The target was a bacterial protein containing a DUF3850 domain, and the binder was a nanobody aimed at a site made of loops and the strands beside them.

The target sequence was: MSKTHHLKTDHDMFRAVIAGKKTCEIRFDDRGFKVGDTLILKETLYTGEEMKGSESMPLIYTGYEHMTKIKHILRGPVYGLMEGWVILSI

The starting nanobody was: QVQLVESGGGLVQAGGSLRLSCAASGSVGRMIYAGWYRQAPGKQREVVATSQPGQPPNYADSVKGRFTISRDNDKNTVDLQMNNLKPEDTADYYCRAVFLDSRGRASDYWGQGTQVTVSS

Numbering ran sequentially along each chain rather than by an antibody scheme. All structures and binding effects were computed, so however plausible, they remained unmeasured predictions.

At the start, the nanobody's R30 and Q52 hydrogen-bonded to the backbone of the target's L59-to-T62 loop, while I32, Y33 and Q55 lay against it. From CDR3, R96 bonded to the backbone of target S56, L100 met target T62 and Y64, and A106 met target L45. Each mutant was built on the best design so far, called the reference. Substitutions always refer to the nanobody.

On this prediction, I32->V + Y33->L + P53->F + G54->F would make binding stronger. In CDR2, P53 and G54 had made no lasting contact. Now F53 lay against target Y61, T62 and G63, and F54 against target K42, Y61, G63 and E65. In CDR1, V32 kept its partners and L33 held only target I60. The pose shifted, and R96 lost its bond. The rings probably helped by covering exposed backbone and the nonpolar parts of side chains, though their share was not isolated. This mutant became the reference.

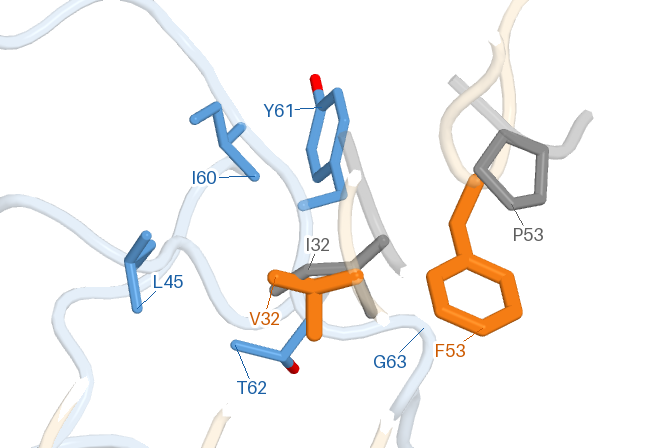
I32->V and P53->F are shown near target I60, Y61, T62 and G63, with old side chains gray, new ones orange and target residues blue. Each close-up shows one of several predicted models, with close polar atoms joined by dashes; the text goes by what most predictions agree on, which may be fewer bonds.

Computed against the reference, V32->I + L33->Y + F54->L was strongly negative for binding. No reliable complex emerged. The CDR1 substitutions merely restored starting residues, so suspicion fell on leucine, which might not cover the surface around target Y61 as a flat ring did.

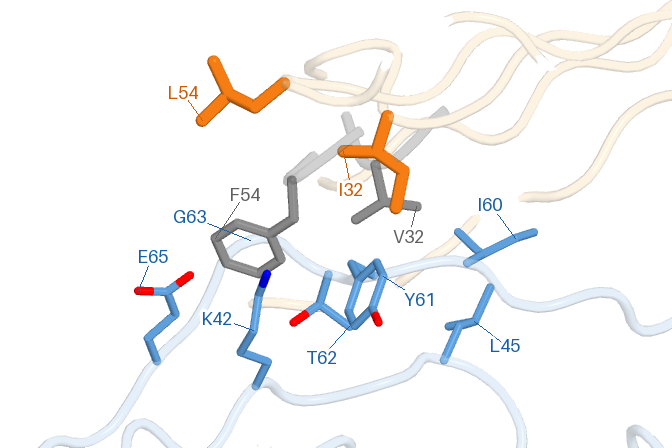
V32->I and F54->L are shown near target K42, I60, Y61, T62 and E65.

With L33->Y + Q52->V + F54->I + V98->I, predicted binding worsened sharply, and the nanobody could not be placed with confidence. Valine could not replace Q52's hydrogen bonds to the backbone of target L59 and Y61, and the ring at 54 was gone again. Either loss might have mattered more than the change at V98, which had only grazed target L45.

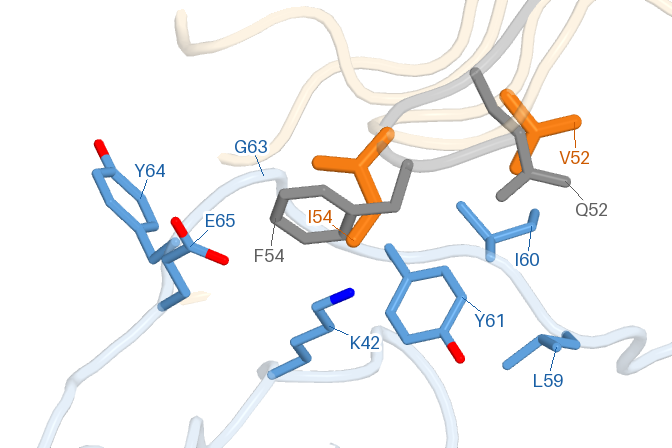
F54->I and Q52->V, laid onto the earlier pose, are shown near target K42, L59, Y61 and E65.

F53->W + F54->M was predicted to make binding much weaker, leaving no dependable pose. Both side chains remained hydrophobic, but tryptophan was bulkier and methionine more flexible. That suggested the surface around target Y61 and G63 was sensitive to shape as well as greasiness.

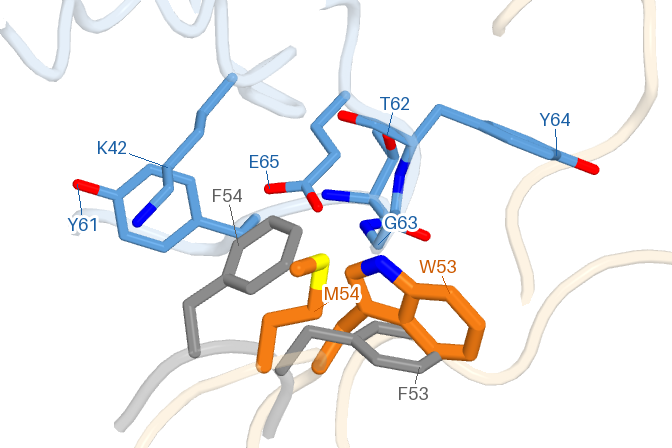
F54->M and F53->W, laid onto the earlier pose, are shown near target K42, Y61, T62 and G63.

Set against the reference, F53->A + F54->A computed as heavily unfavorable for binding. Trimming both rings to methyl groups left no convincing complex. This was direct evidence that the reference relied on the pair, although it did not separate them.

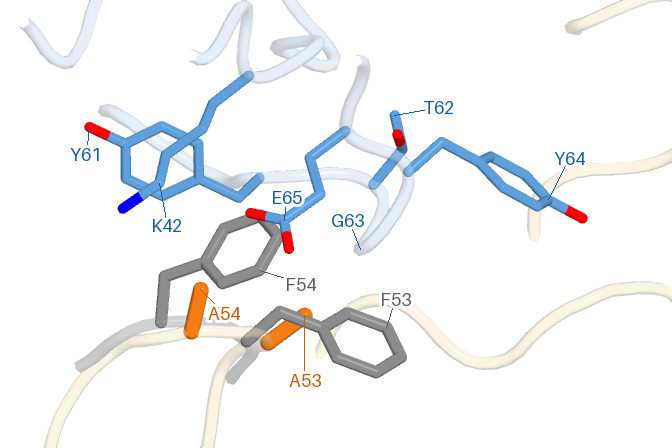
F54->A and F53->A, laid onto the earlier pose, are shown near target K42, Y61, G63 and E65.

For V32->I + L100->Y, modelled binding improved. I32 met target I60 and T62, as valine had. In CDR3, Y100 kept leucine's contacts with target L45 and T62, added packing on E43 and Y64, and hydrogen-bonded to H11 and E43. The nanobody's S102 backbone also bonded to target R15, while R30 lost its bond to target T62. A ring tipped with a hydroxyl plausibly suited this partly polar patch. Both substitutions entered the reference.

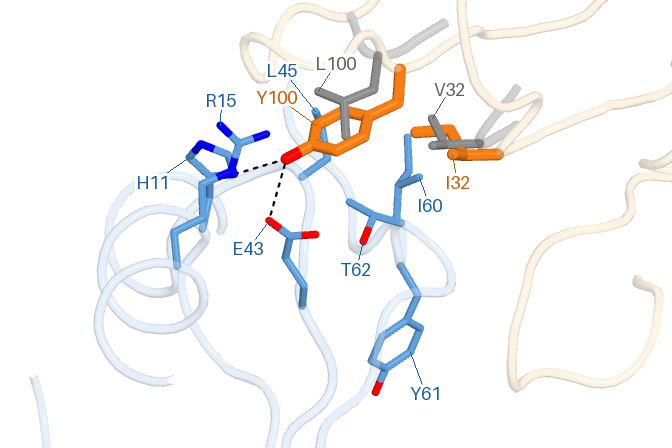
L100->Y and V32->I are shown near target H11, E43, L45, I60 and T62.

By the prediction, Q52->F + A106->Y would weaken binding greatly. No trustworthy pose remained. Phenylalanine could not supply Q52's hydrogen bond to the target Y61 backbone, and tyrosine may have been too large where A106 met target L45.

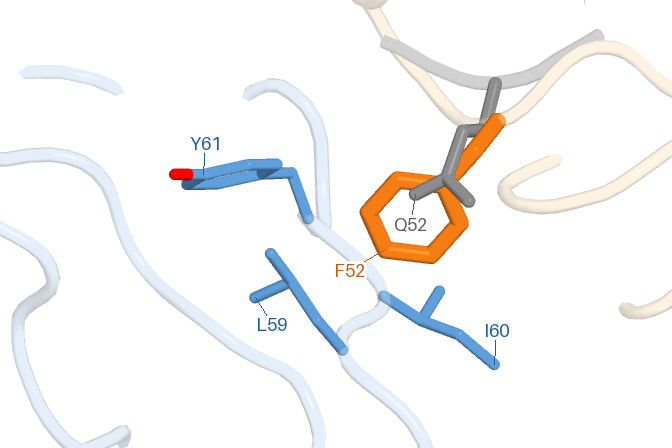
Q52->F, laid onto the earlier pose, is shown near target L59, I60 and Y61.

In the computed comparison, I32->V + F53->Y + Q55->R + Y100->D was negative for binding. D100 lost tyrosine's hydrogen bonds and much of its packing, and placed a negative charge near target E43. Q52 also lost its backbone bond. V32 kept its partners, Y53 added contact with target Y61, and R55 bonded to the backbone of target L59, so charge repulsion and the lost contacts seemed the likeliest costs.

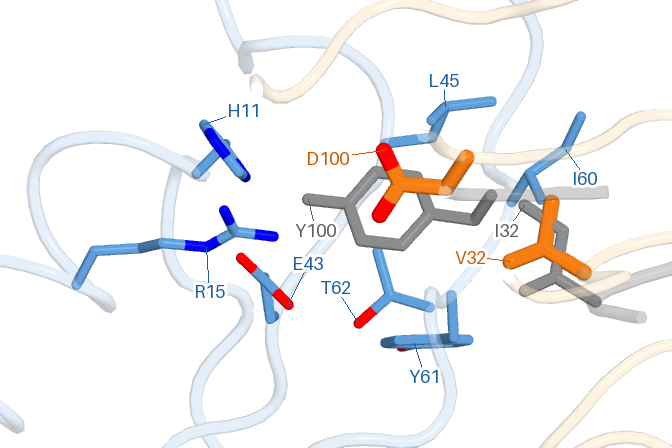
Y100->D and I32->V are shown near target H11, E43, L45, I60 and T62.

With Q52->N + F54->N + Y100->P + G104->N, expected binding fell steeply, and the model found no settled arrangement. The substitutions shortened the hydrogen-bonding side chain at 52, removed the aromatic rings at 54 and 100, and constrained the CDR3 backbone. No single cause could be picked out.

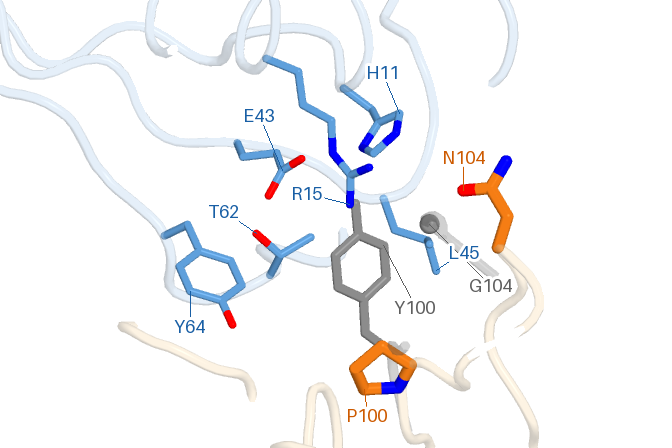
Y100->P and G104->N, laid onto the earlier pose, are shown near target H11, R15, E43 and L45.

As modelled, F54->Y + S102->W would make binding weaker. Y54 kept the ring's packing and added hydrogen bonds to target E65 and the G63 backbone, while W102 kept the backbone bond to target R15. However, the nanobody's Q52 and Q55 both lost hold of target Y61. The new bonds may not have repaid those losses, or the cost of stripping water from polar groups.

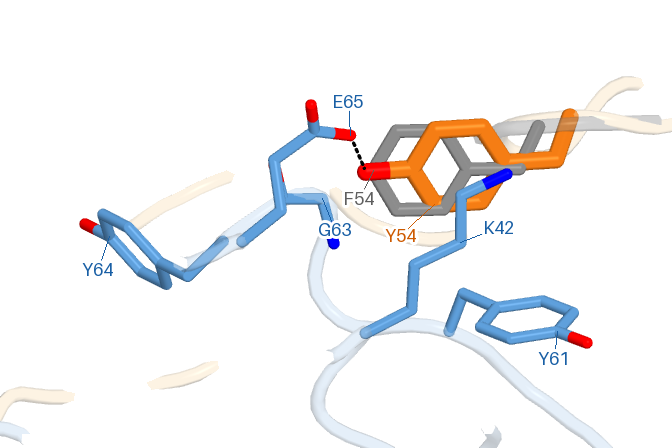
F54->Y is shown near target K42, Y61, G63, Y64 and E65.

Computed against the reference, I32->S + F54->L + S102->H + A106->P was strongly negative for binding, with no credible placement. Serine offered little nonpolar surface to target I60 and T62, leucine again replaced the ring at 54, and proline might have distorted CDR3 beside target L45.

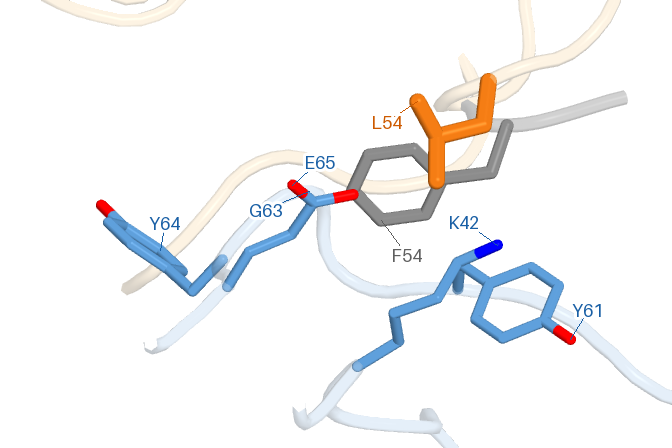
F54->L is shown near target K42, Y61, G63 and E65.

For R30->Y + F53->L + Q55->L, predicted binding worsened greatly. R30 had been hydrogen-bonding to target Y64, F53 covering target T62 and G63, and Q55 resting on target Y61. With no reliable new pose the blame could not be assigned, but retaining F54 had not been enough.

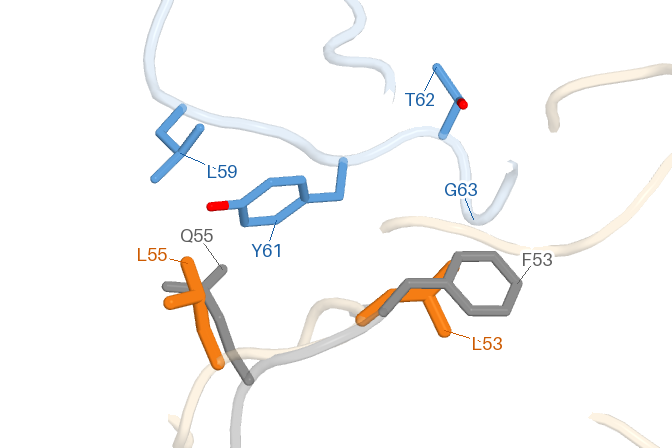
F53->L and Q55->L are shown near target L59, Y61, T62 and G63.

On this prediction, F53->P + F54->L + P57->I would make binding far weaker. The complex became uncertain. Because the nanobody's P57 had made no lasting contact, removing both rings from the target surface around G63 was the more natural explanation.

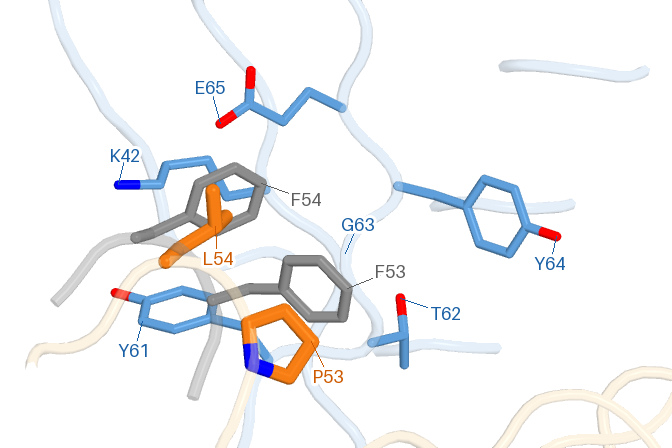
F54->L and F53->P are shown near target K42, Y61, T62 and G63.

Relative to the reference, R30->L + F54->H computed as very unfavorable for binding, without a dependable pose. Leucine could not hydrogen-bond to target Y64. Histidine kept a ring at 54, but a smaller, more polar one that perhaps covered target Y61 less well.

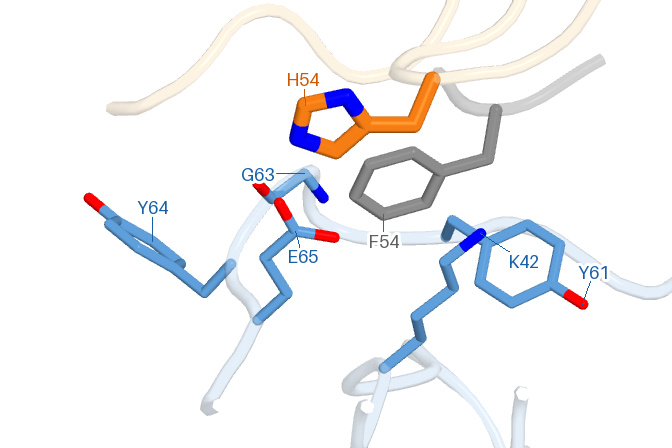
F54->H, laid onto the earlier pose, is shown near target K42, Y61, G63 and E65.

With I32->P + D101->W, modelled binding worsened. P32 kept target T62 but lost I60, and W101 found no lasting partner. The nanobody's R30 exchanged its bond to target Y64 for one to the G63 backbone, while Q52 and S102 lost theirs. Proline may have disturbed CDR1, and the tryptophan apparently offered nothing in return.

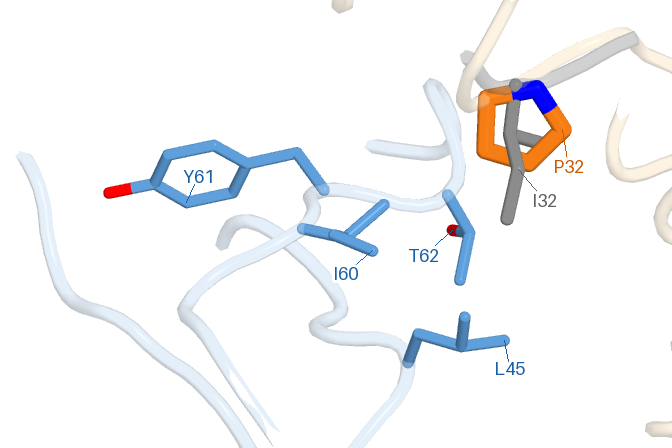
I32->P is shown near target L45, I60, Y61 and T62.

R30->Y + Y100->L + G104->H was predicted to make binding stronger. In CDR1, Y30 lay against target T62 and Y64 and bonded to the T62 backbone. L100 gave up tyrosine's hydrogen bonds and kept only target T62, and S102 released target R15. But where G104 had merely brushed the target, H104 packed against H11 and L45, hydrogen-bonding to H11 and the L45 backbone. Histidine seemed to take over the job of anchoring CDR3, although no substitution was tested alone. Y30's earlier setback had evidently depended on context. All three were carried forward.

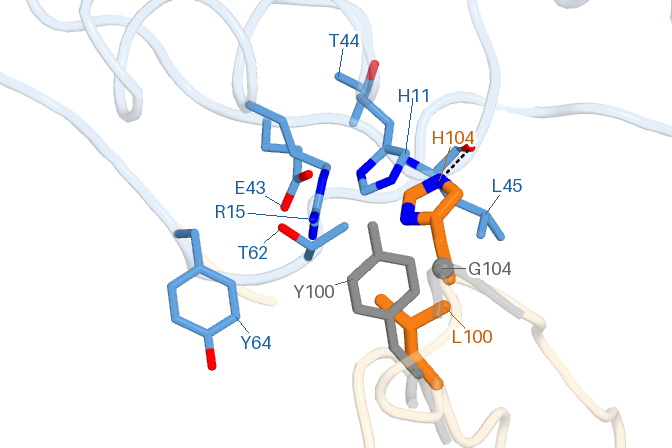
Y100->L and G104->H are shown near target H11, E43, L45 and T62.

Computed against this reference, I32->V + F54->P was strongly negative for binding, and no secure pose was found. I32 had by now reached target L45 as well, so shortening it may have cost something. Valine had been tolerated before, however, which pointed more toward losing F54's broad contact with target K42, Y61 and G63 to E65.

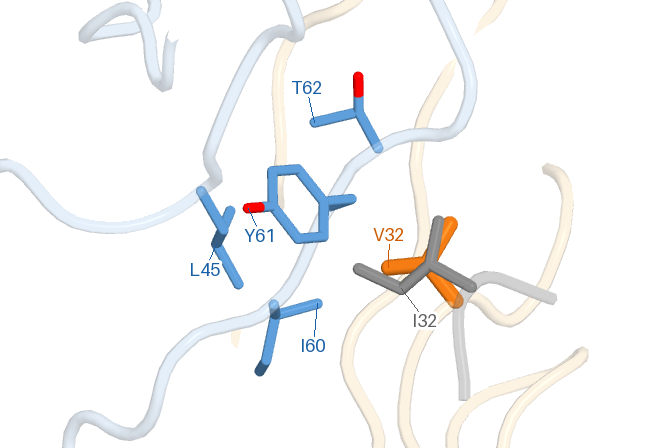
I32->V is shown near target L45, I60, Y61 and T62.

For Y30->G + I32->F + L33->K, expected binding dropped sharply, leaving the nanobody's position unresolved. Glycine removed the ring on target T62 and Y64, phenylalanine may have crowded the space by target L45 and I60, and lysine brought a charge beside that nonpolar I60.

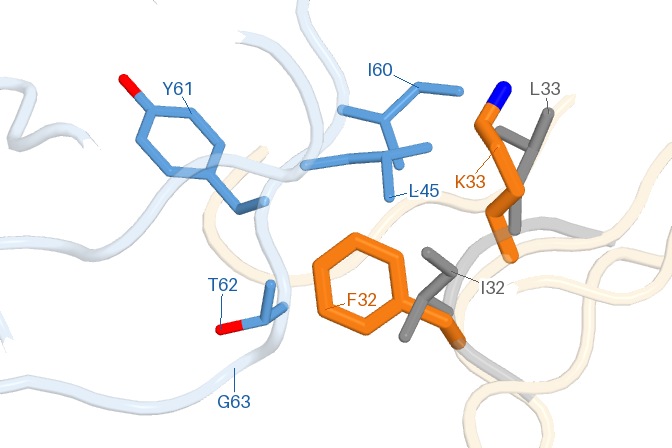
I32->F and L33->K, laid onto the earlier pose, are shown near target L45, I60 and T62.

The best design overall was the reference formed by R30->Y + Y100->L + G104->H. It had a confidently modelled interface and was predicted to bind far better than the start, from which it differed by R30->Y + Y33->L + P53->F + G54->F + G104->H.

Its sequence was: QVQLVESGGGLVQAGGSLRLSCAASGSVGYMILAGWYRQAPGKQREVVATSQFFQPPNYADSVKGRFTISRDNDKNTVDLQMNNLKPEDTADYYCRAVFLDSRHRASDYWGQGTQVTVSS

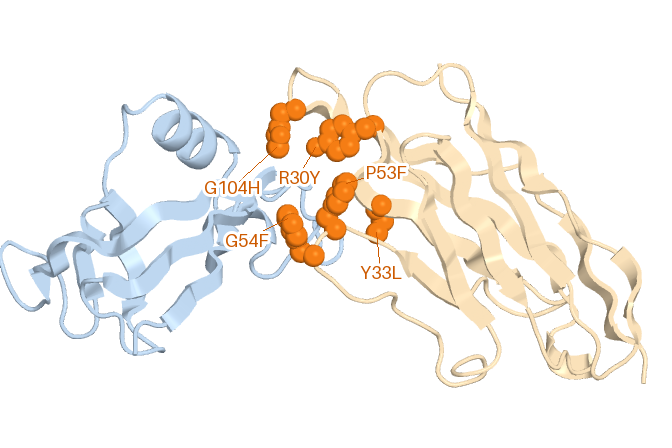
The whole final complex is shown with the target pale blue, the binder pale orange and side chains that differ from the start as orange spheres.

What the predictions favored, above all, was a binder that covered the target's L59-to-E65 stretch with rings and hydrogen-bonded to its backbone. In CDR2, that meant phenylalanines at 53 and 54, with Q52 bonding to target L59 and Y61 and Q55 resting on Y61. In CDR1, it meant tyrosine at 30 against target T62 and Y64, and medium-sized aliphatic residues at 32 and 33 against I60. In CDR3, it meant a ring able to hydrogen-bond to target H11, either Y100 or, in the best design, H104 alongside L100, with a small A106 beside target L45.

The predictions disfavored mutants that replaced F54 or Q52, put an acid near target E43, or introduced proline at contact positions. Those lessons came from combined substitutions, and extra hydrogen bonds did not guarantee better predicted binding when existing contacts were lost.